Client: The target is the bacterial flagellar secretion chaperone FliS: MKKNPFQKYKNTSVESASREKLLLMMYEGAIKYVKKALLAIENQNIAERGMNVGYAYDVIMELNNTLNHEVGGEVAKNLEQLYLFMTTELIKANINADKEKLQSVLKILETLYDGWVQAIEKLKKEATAS

The starting design is a nanobody: QVQLVESGGGLVQAGGSLRLSCAASRRLSSRYDTAWFRQAPGKEREFVAKIGGRRGYTTYGDSVKGRFTISRDNAEYLVYLQMDSLKPEDTAVYYCAAGMFYLGLEDPDDADYWGQGTQVTVSS

The two are predicted to dock like this:
Amino acid sequence: MKKNPFQKYKNTSVESASREKLLLMMYEGAIKYVKKALLAIENQNIAERGMNVGYAYDVIMELNNTLNHEVGGEVAKNLEQLYLFMTTELIKANINADKEKLQSVLKILETLYDGWVQAIEKLKKEATAS
Amino acid sequence: QVQLVESGGGLVQAGGSLRLSCAASRRLSSRYDTAWFRQAPGKEREFVAKIGGRRGYTTYGDSVKGRFTISRDNAEYLVYLQMDSLKPEDTAVYYCAAGMFYLGLEDPDDADYWGQGTQVTVSS
């Protein structure tokens, strides 16, 4: 299979972690879907809410499925607990159009995302400084 | 490797219908969404419709909503685009695409696989 060459973050040039870029893409996707679900609540659009909650759920479960418990130990376990908590909250939020639960999930996702961005940026600076 | 092959294009009068098919050379995992895009002469590739691999959710571009229907036959690895109430402005090359659902597959840059396209011409 040949990846589309104009997808620049899939065409990392050096020992860049294409795995790391995929991780950030998944977080960005989950955040986007939760934001769209929040907008769907504002617009009273039940179908859009359900679709975007479903996609957010699936992205978070994929994040959960990529955890390496043998290498990550307690960190992987803590992330798993957060991912499963978020998927449970997404289901509950979608039942009652609960904006507060979606906002809670969004805050967790943004916090984790910012942490990964900072860690990856630090690794890039260390690689280029050597 | 996955190959996508479109079929079912042709010439049709305005108000008519066509059904496009997209065949995949092998089963795509549920992580992949399948979408149709189209490109009219001199225009950029435009999102038409998408069907989710895992949940089957469908999304439509504004210009085709209510007239086109995307569906899937999992047993045959086929995705269909039923095009009803066709207009001359629907004239384009229609492309089947597949990509991971993380980015939404409504932007052509999100596609991992493309078909070669099938021409649809709607006469007035």

How does it sit?

Consultant: The structures and binding effects here are all computed from modelled interfaces, not measured. Numbering runs sequentially along each chain.

In the binder's CDR3, F101 lies against target Y55, D58 and V59, Y102 against target L22, M26 and V59, and L103 against target Y9 and M25. The loop's backbone hydrogen-bonds to target K32 and Y33. From CDR1 and CDR2, R31 and R55 form salt bridges with target E62 and D58 respectively, while D33 and Y57 meet target Y55. This is our first reference, and any variant predicted to improve on the reference replaces it.

Client: Does Y57M make a stronger binder, a weaker one, or no change?

Consultant: A much weaker one, by prediction. The binder's tyrosine rests against target M51 and Y55, and with methionine no reliable pose emerges. A flexible chain probably cannot replace the ring's flat surface.

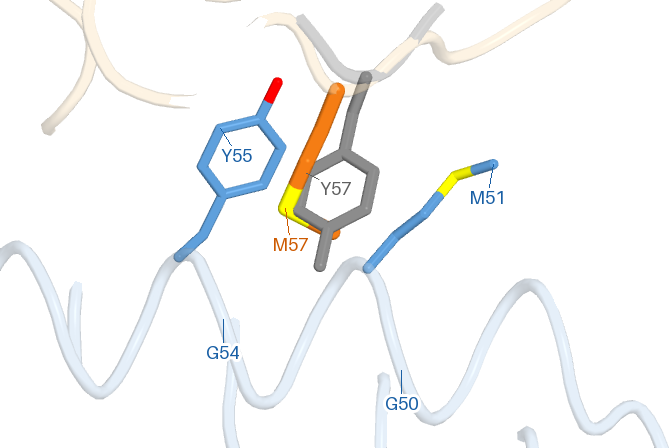
Y57M beside target G50, M51, G54 and Y55, with the old side chain gray, the new one orange and target residues blue. The close-ups each come from a single predicted structure, whose polar contacts are dashed; the discussion ignores those that don't recur across predictions.

Client: What's the verdict on Y102L?

Consultant: Unfavourable, with far weaker predicted binding. The tyrosine covers a hydrophobic patch of target L22, M26 and V59, and the variant cannot be placed with confidence. Leucine is hydrophobic too, but may lack the reach.

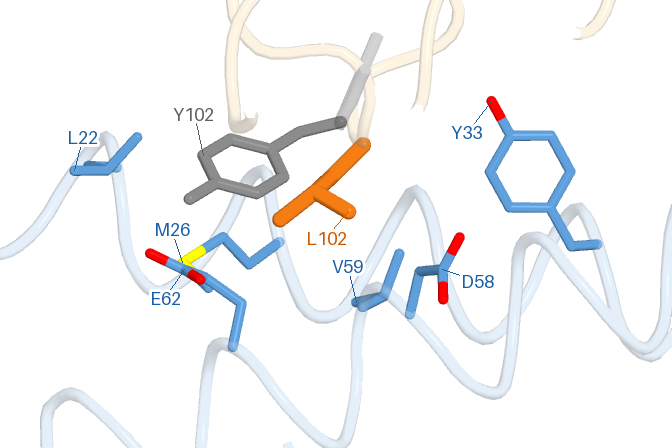
Y102L with target L22, M26, V59 and nearby residues.

Client: Is binding impaired by G52L?

Consultant: Yes, severely, in the prediction. This CDR2 glycine only grazes target Y55, and leucine leaves the pose uncertain. There may be no room for its bulk, or the loop may need glycine's flexibility.

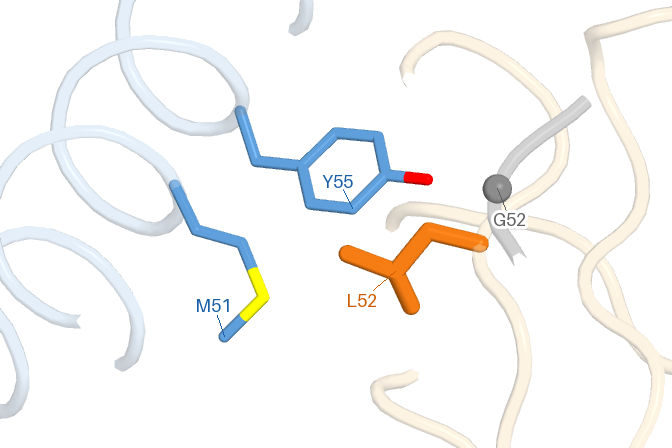
G52L near target M51 and Y55.

Client: Would you expect R55G to improve, impair or maintain binding?

Consultant: I'd expect it to impair binding greatly. The arginine touches target G54 and pairs with the acidic D58. Glycine offers neither charge nor reach, which may be why no convincing complex appears.

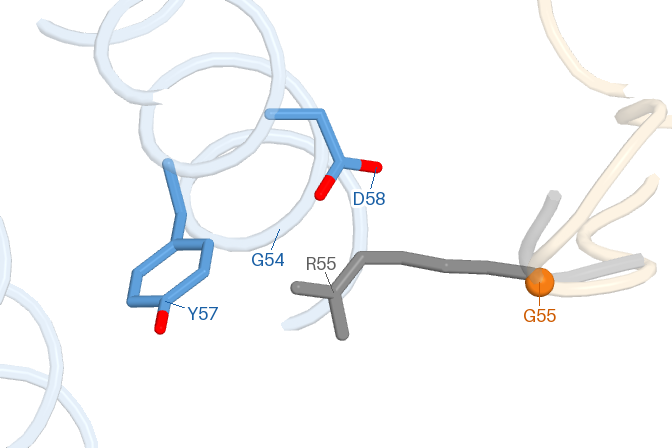
R55G laid onto the earlier pose, with target G54, Y57 and D58.

Client: How would you classify G104L: stronger, weaker or unchanged?

Consultant: Predicted to be far stronger, so it becomes the reference. Leucine keeps the backbone hydrogen bond to target Y33 and adds packing against K32, Y33 and K36. That ring and the lysines' hydrocarbon stems plausibly welcome a nonpolar neighbour. Binder F101 also gains contact with target E62, while binder L103 loses its backbone bond to target K32.

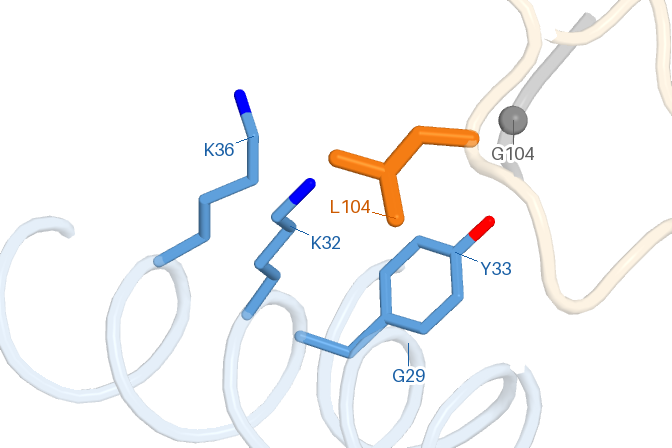
G104L with target G29, K32, Y33 and K36.

Client: What's the verdict on Y57M in this new reference?

Consultant: Unfavourable, with much weaker computed binding. Methionine still meets target M51 and Y55, but the pose shifts. Binder D33 loses its hold on target Y55, and F101 its contact with target E62. The ring may help position its neighbours.

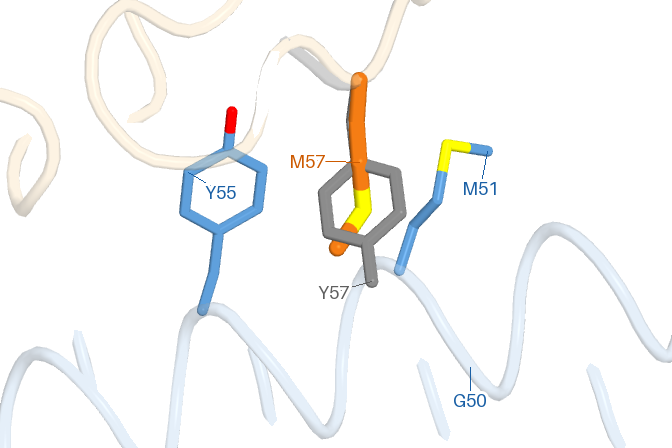
Y57M with target G50, M51 and Y55, the old binder laid onto the new pose.

Client: Does Y102K impair binding?

Consultant: Yes, the predicted loss is large, and no dependable pose remains. Lysine would bring a charge to target L22, M26 and V59, where burying it is probably costly.

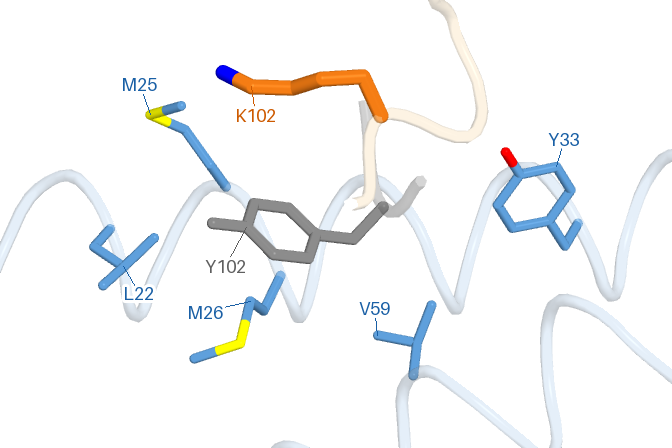
Y102K laid onto the earlier pose, near target L22, M25, M26 and V59.

Client: What's your estimate for R31K together with D33T?

Consultant: Binding is expected to fall sharply. In the reference, R31 pairs with target E62 and D33 hydrogen-bonds to target Y55; the variant has no well-defined placement. Lysine keeps the charge with a different geometry, and threonine drops a carboxylate, but neither can be blamed alone.

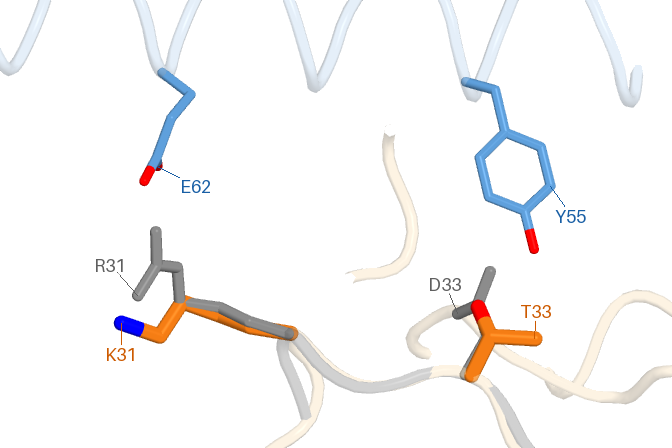
R31K and D33T laid onto the earlier pose, with target Y55 and E62.

Client: Is L104V stronger, weaker or no different?

Consultant: About the same by prediction, so leucine stays. Valine retains target K32 and Y33, backbone bond included, but no longer reaches K36. A smaller aliphatic group seems sufficient.

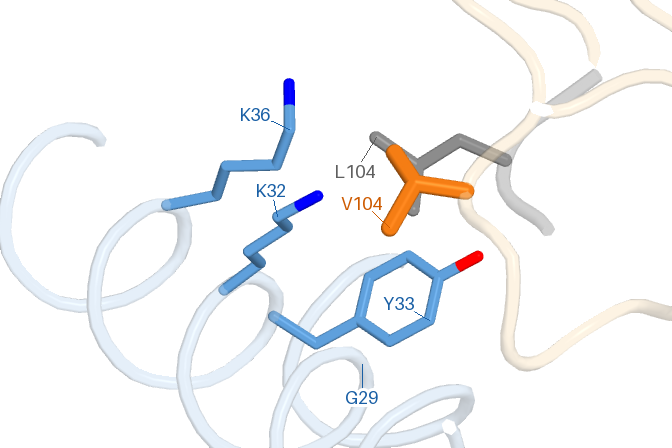
L104V with target G29, K32, Y33 and K36.

Client: What's the verdict on F101I plus E106L?

Consultant: Unfavourable: modelled binding is far weaker. Isoleucine keeps the phenylalanine's contacts except target E62. Binder E106 has a salt bridge to target K36, whereas leucine finds no lasting partner. The bridge from binder R55 to target D58 also disappears. Either substitution could be responsible.

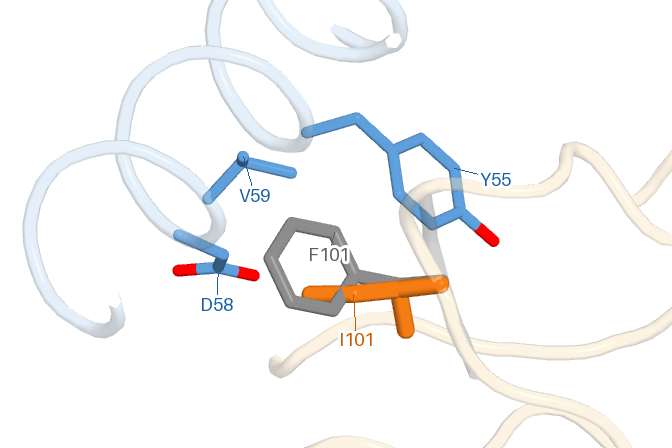
F101I with target Y55, D58 and V59, the old binder laid onto the new pose.

Client: Is binding impaired by Y102W?

Consultant: Not at all; it's predicted to improve, and this becomes the reference. Tryptophan keeps target L22, M26 and V59 and adds M25 and E62. Binder R31 and R55 also gain packing against their acidic partners. Given the leucine and lysine results, this patch appears to prefer a broad aromatic surface.

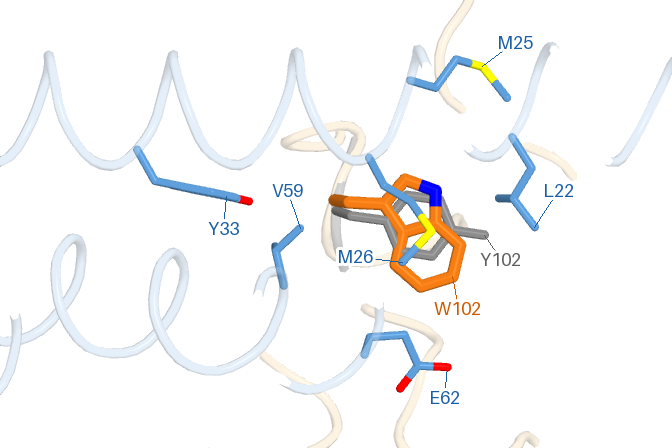
Y102W with target L22, M25, M26, V59 and E62.

Client: Should T58S improve, impair or maintain binding?

Consultant: It's expected to maintain it, and the reference keeps threonine. Both side chains merely brush target M51, so the lost methyl group probably matters little.

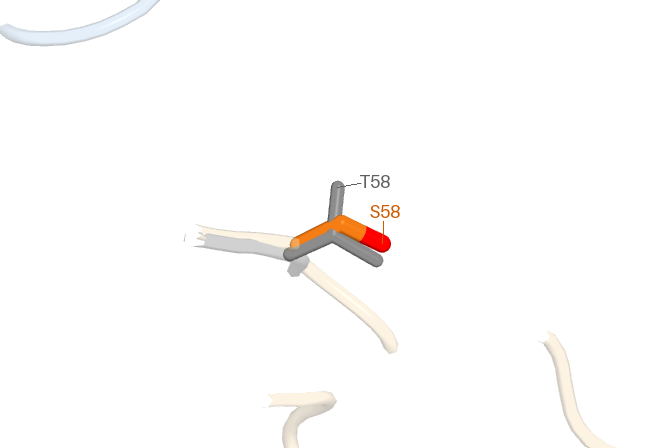
T58S, with no target residue close enough to draw.

Client: Where does D33S fall: stronger, weaker or unchanged?

Consultant: Much weaker, as computed. Aspartate touches and hydrogen-bonds to target Y55, while serine makes no consistent contact, perhaps because it is too short. Binder F101 loses that tyrosine as well. New hydrogen bonds from binder K50 to target Y33, and from the G52 backbone to target Y55, apparently don't compensate.

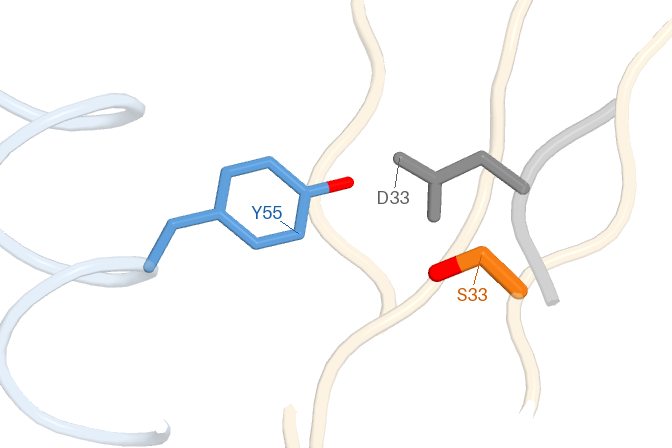
D33S beside target Y55.

Client: And the verdict on L103M with E106Y?

Consultant: Favourable: predicted binding improves, and both enter the reference. Methionine touches target M25 just as leucine does. E106 has no stable target contact in the outgoing reference, whereas tyrosine lies against target K36. A ring along the lysine's stem could explain the gain, but neither substitution is tested alone.

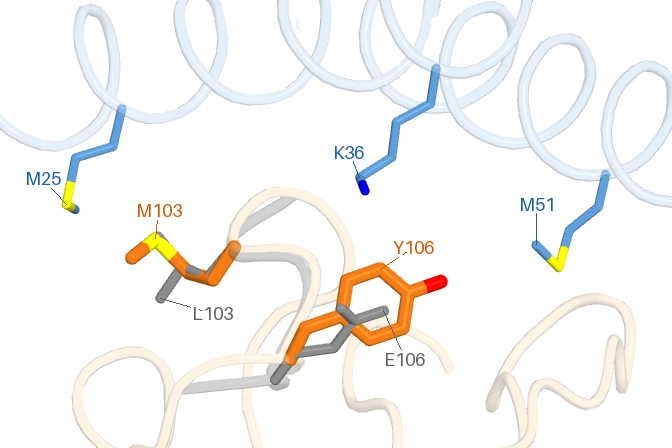
L103M and E106Y with target M25, K36 and M51.

Client: Is binding impaired by F101K?

Consultant: Yes, heavily, according to the prediction. Phenylalanine spans target Y55, D58, V59 and E62, and lysine yields no trustworthy pose. Despite the two acids nearby, the position seems to need nonpolar bulk more than positive charge.

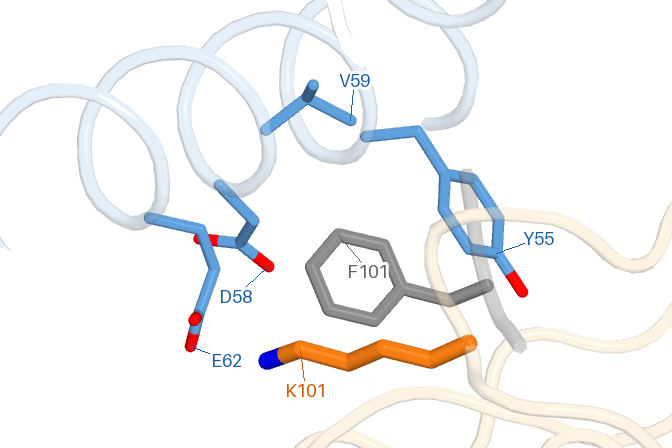
F101K laid onto the earlier pose, with target Y55, D58, V59 and E62.

Client: Estimate whether L104F improves, impairs or maintains binding.

Consultant: It's predicted to impair it greatly. Phenylalanine meets the same target residues as leucine: G29, K32, Y33 and K36. Binder Y106 loses target K36, though, while binder R54 gains target D58. The ring may crowd its neighbour, but the contacts don't fully explain so large a drop.

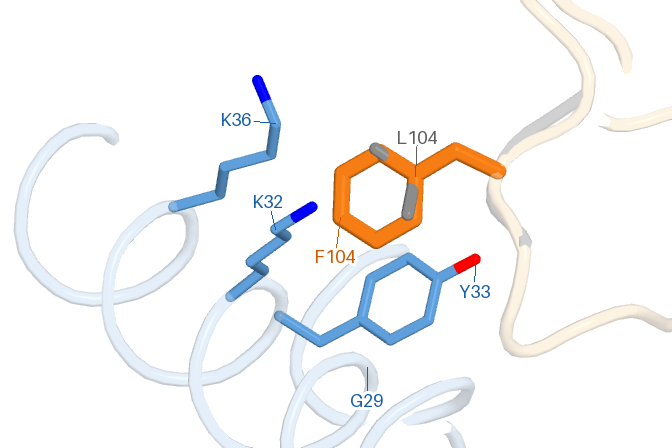
L104F with target G29, K32, Y33 and K36, the old binder laid onto the new pose.

Client: Which design comes out best overall?

Consultant: The one carrying Y102W, L103M, G104L and E106Y, with a confidently modelled interface and far better predicted binding than the start: QVQLVESGGGLVQAGGSLRLSCAASRRLSSRYDTAWFRQAPGKEREFVAKIGGRRGYTTYGDSVKGRFTISRDNAEYLVYLQMDSLKPEDTAVYYCAAGMFWMLLYDPDDADYWGQGTQVTVSS

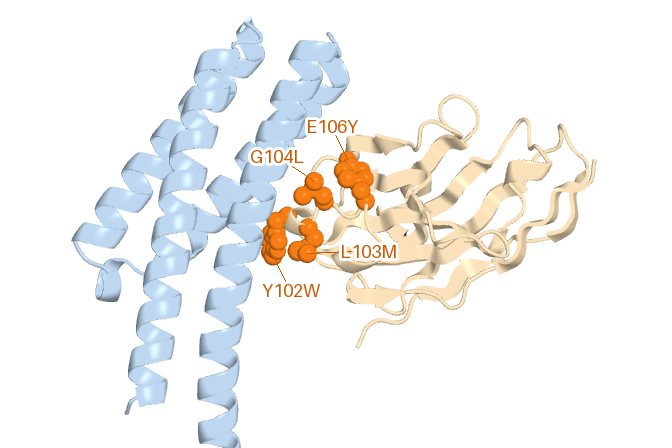
The final complex, with the target pale blue, the binder pale orange and side chains that differ from the start as orange spheres.

Client: So what does FliS want from a binder?

Consultant: The predictions favour a largely hydrophobic CDR3 against its helices: phenylalanine at binder position 101, a large aromatic at 102 for target L22, M25, M26 and V59, and leucine or valine at 104 beside target K32 and Y33. Binder M103 and Y106 are favoured as a pair.

Around that core, they favour keeping binder D33 and Y57 on target Y55, and binder R55 paired with target D58. Binder R31 pairs with target E62, though its own contribution isn't isolated. Binder position 58 tolerates serine.

On the binder, they argue against lysine at 101 or 102, leucine at 52 or 102, methionine at 57, phenylalanine at 104, and shortening the polar side chains at 33 or 55.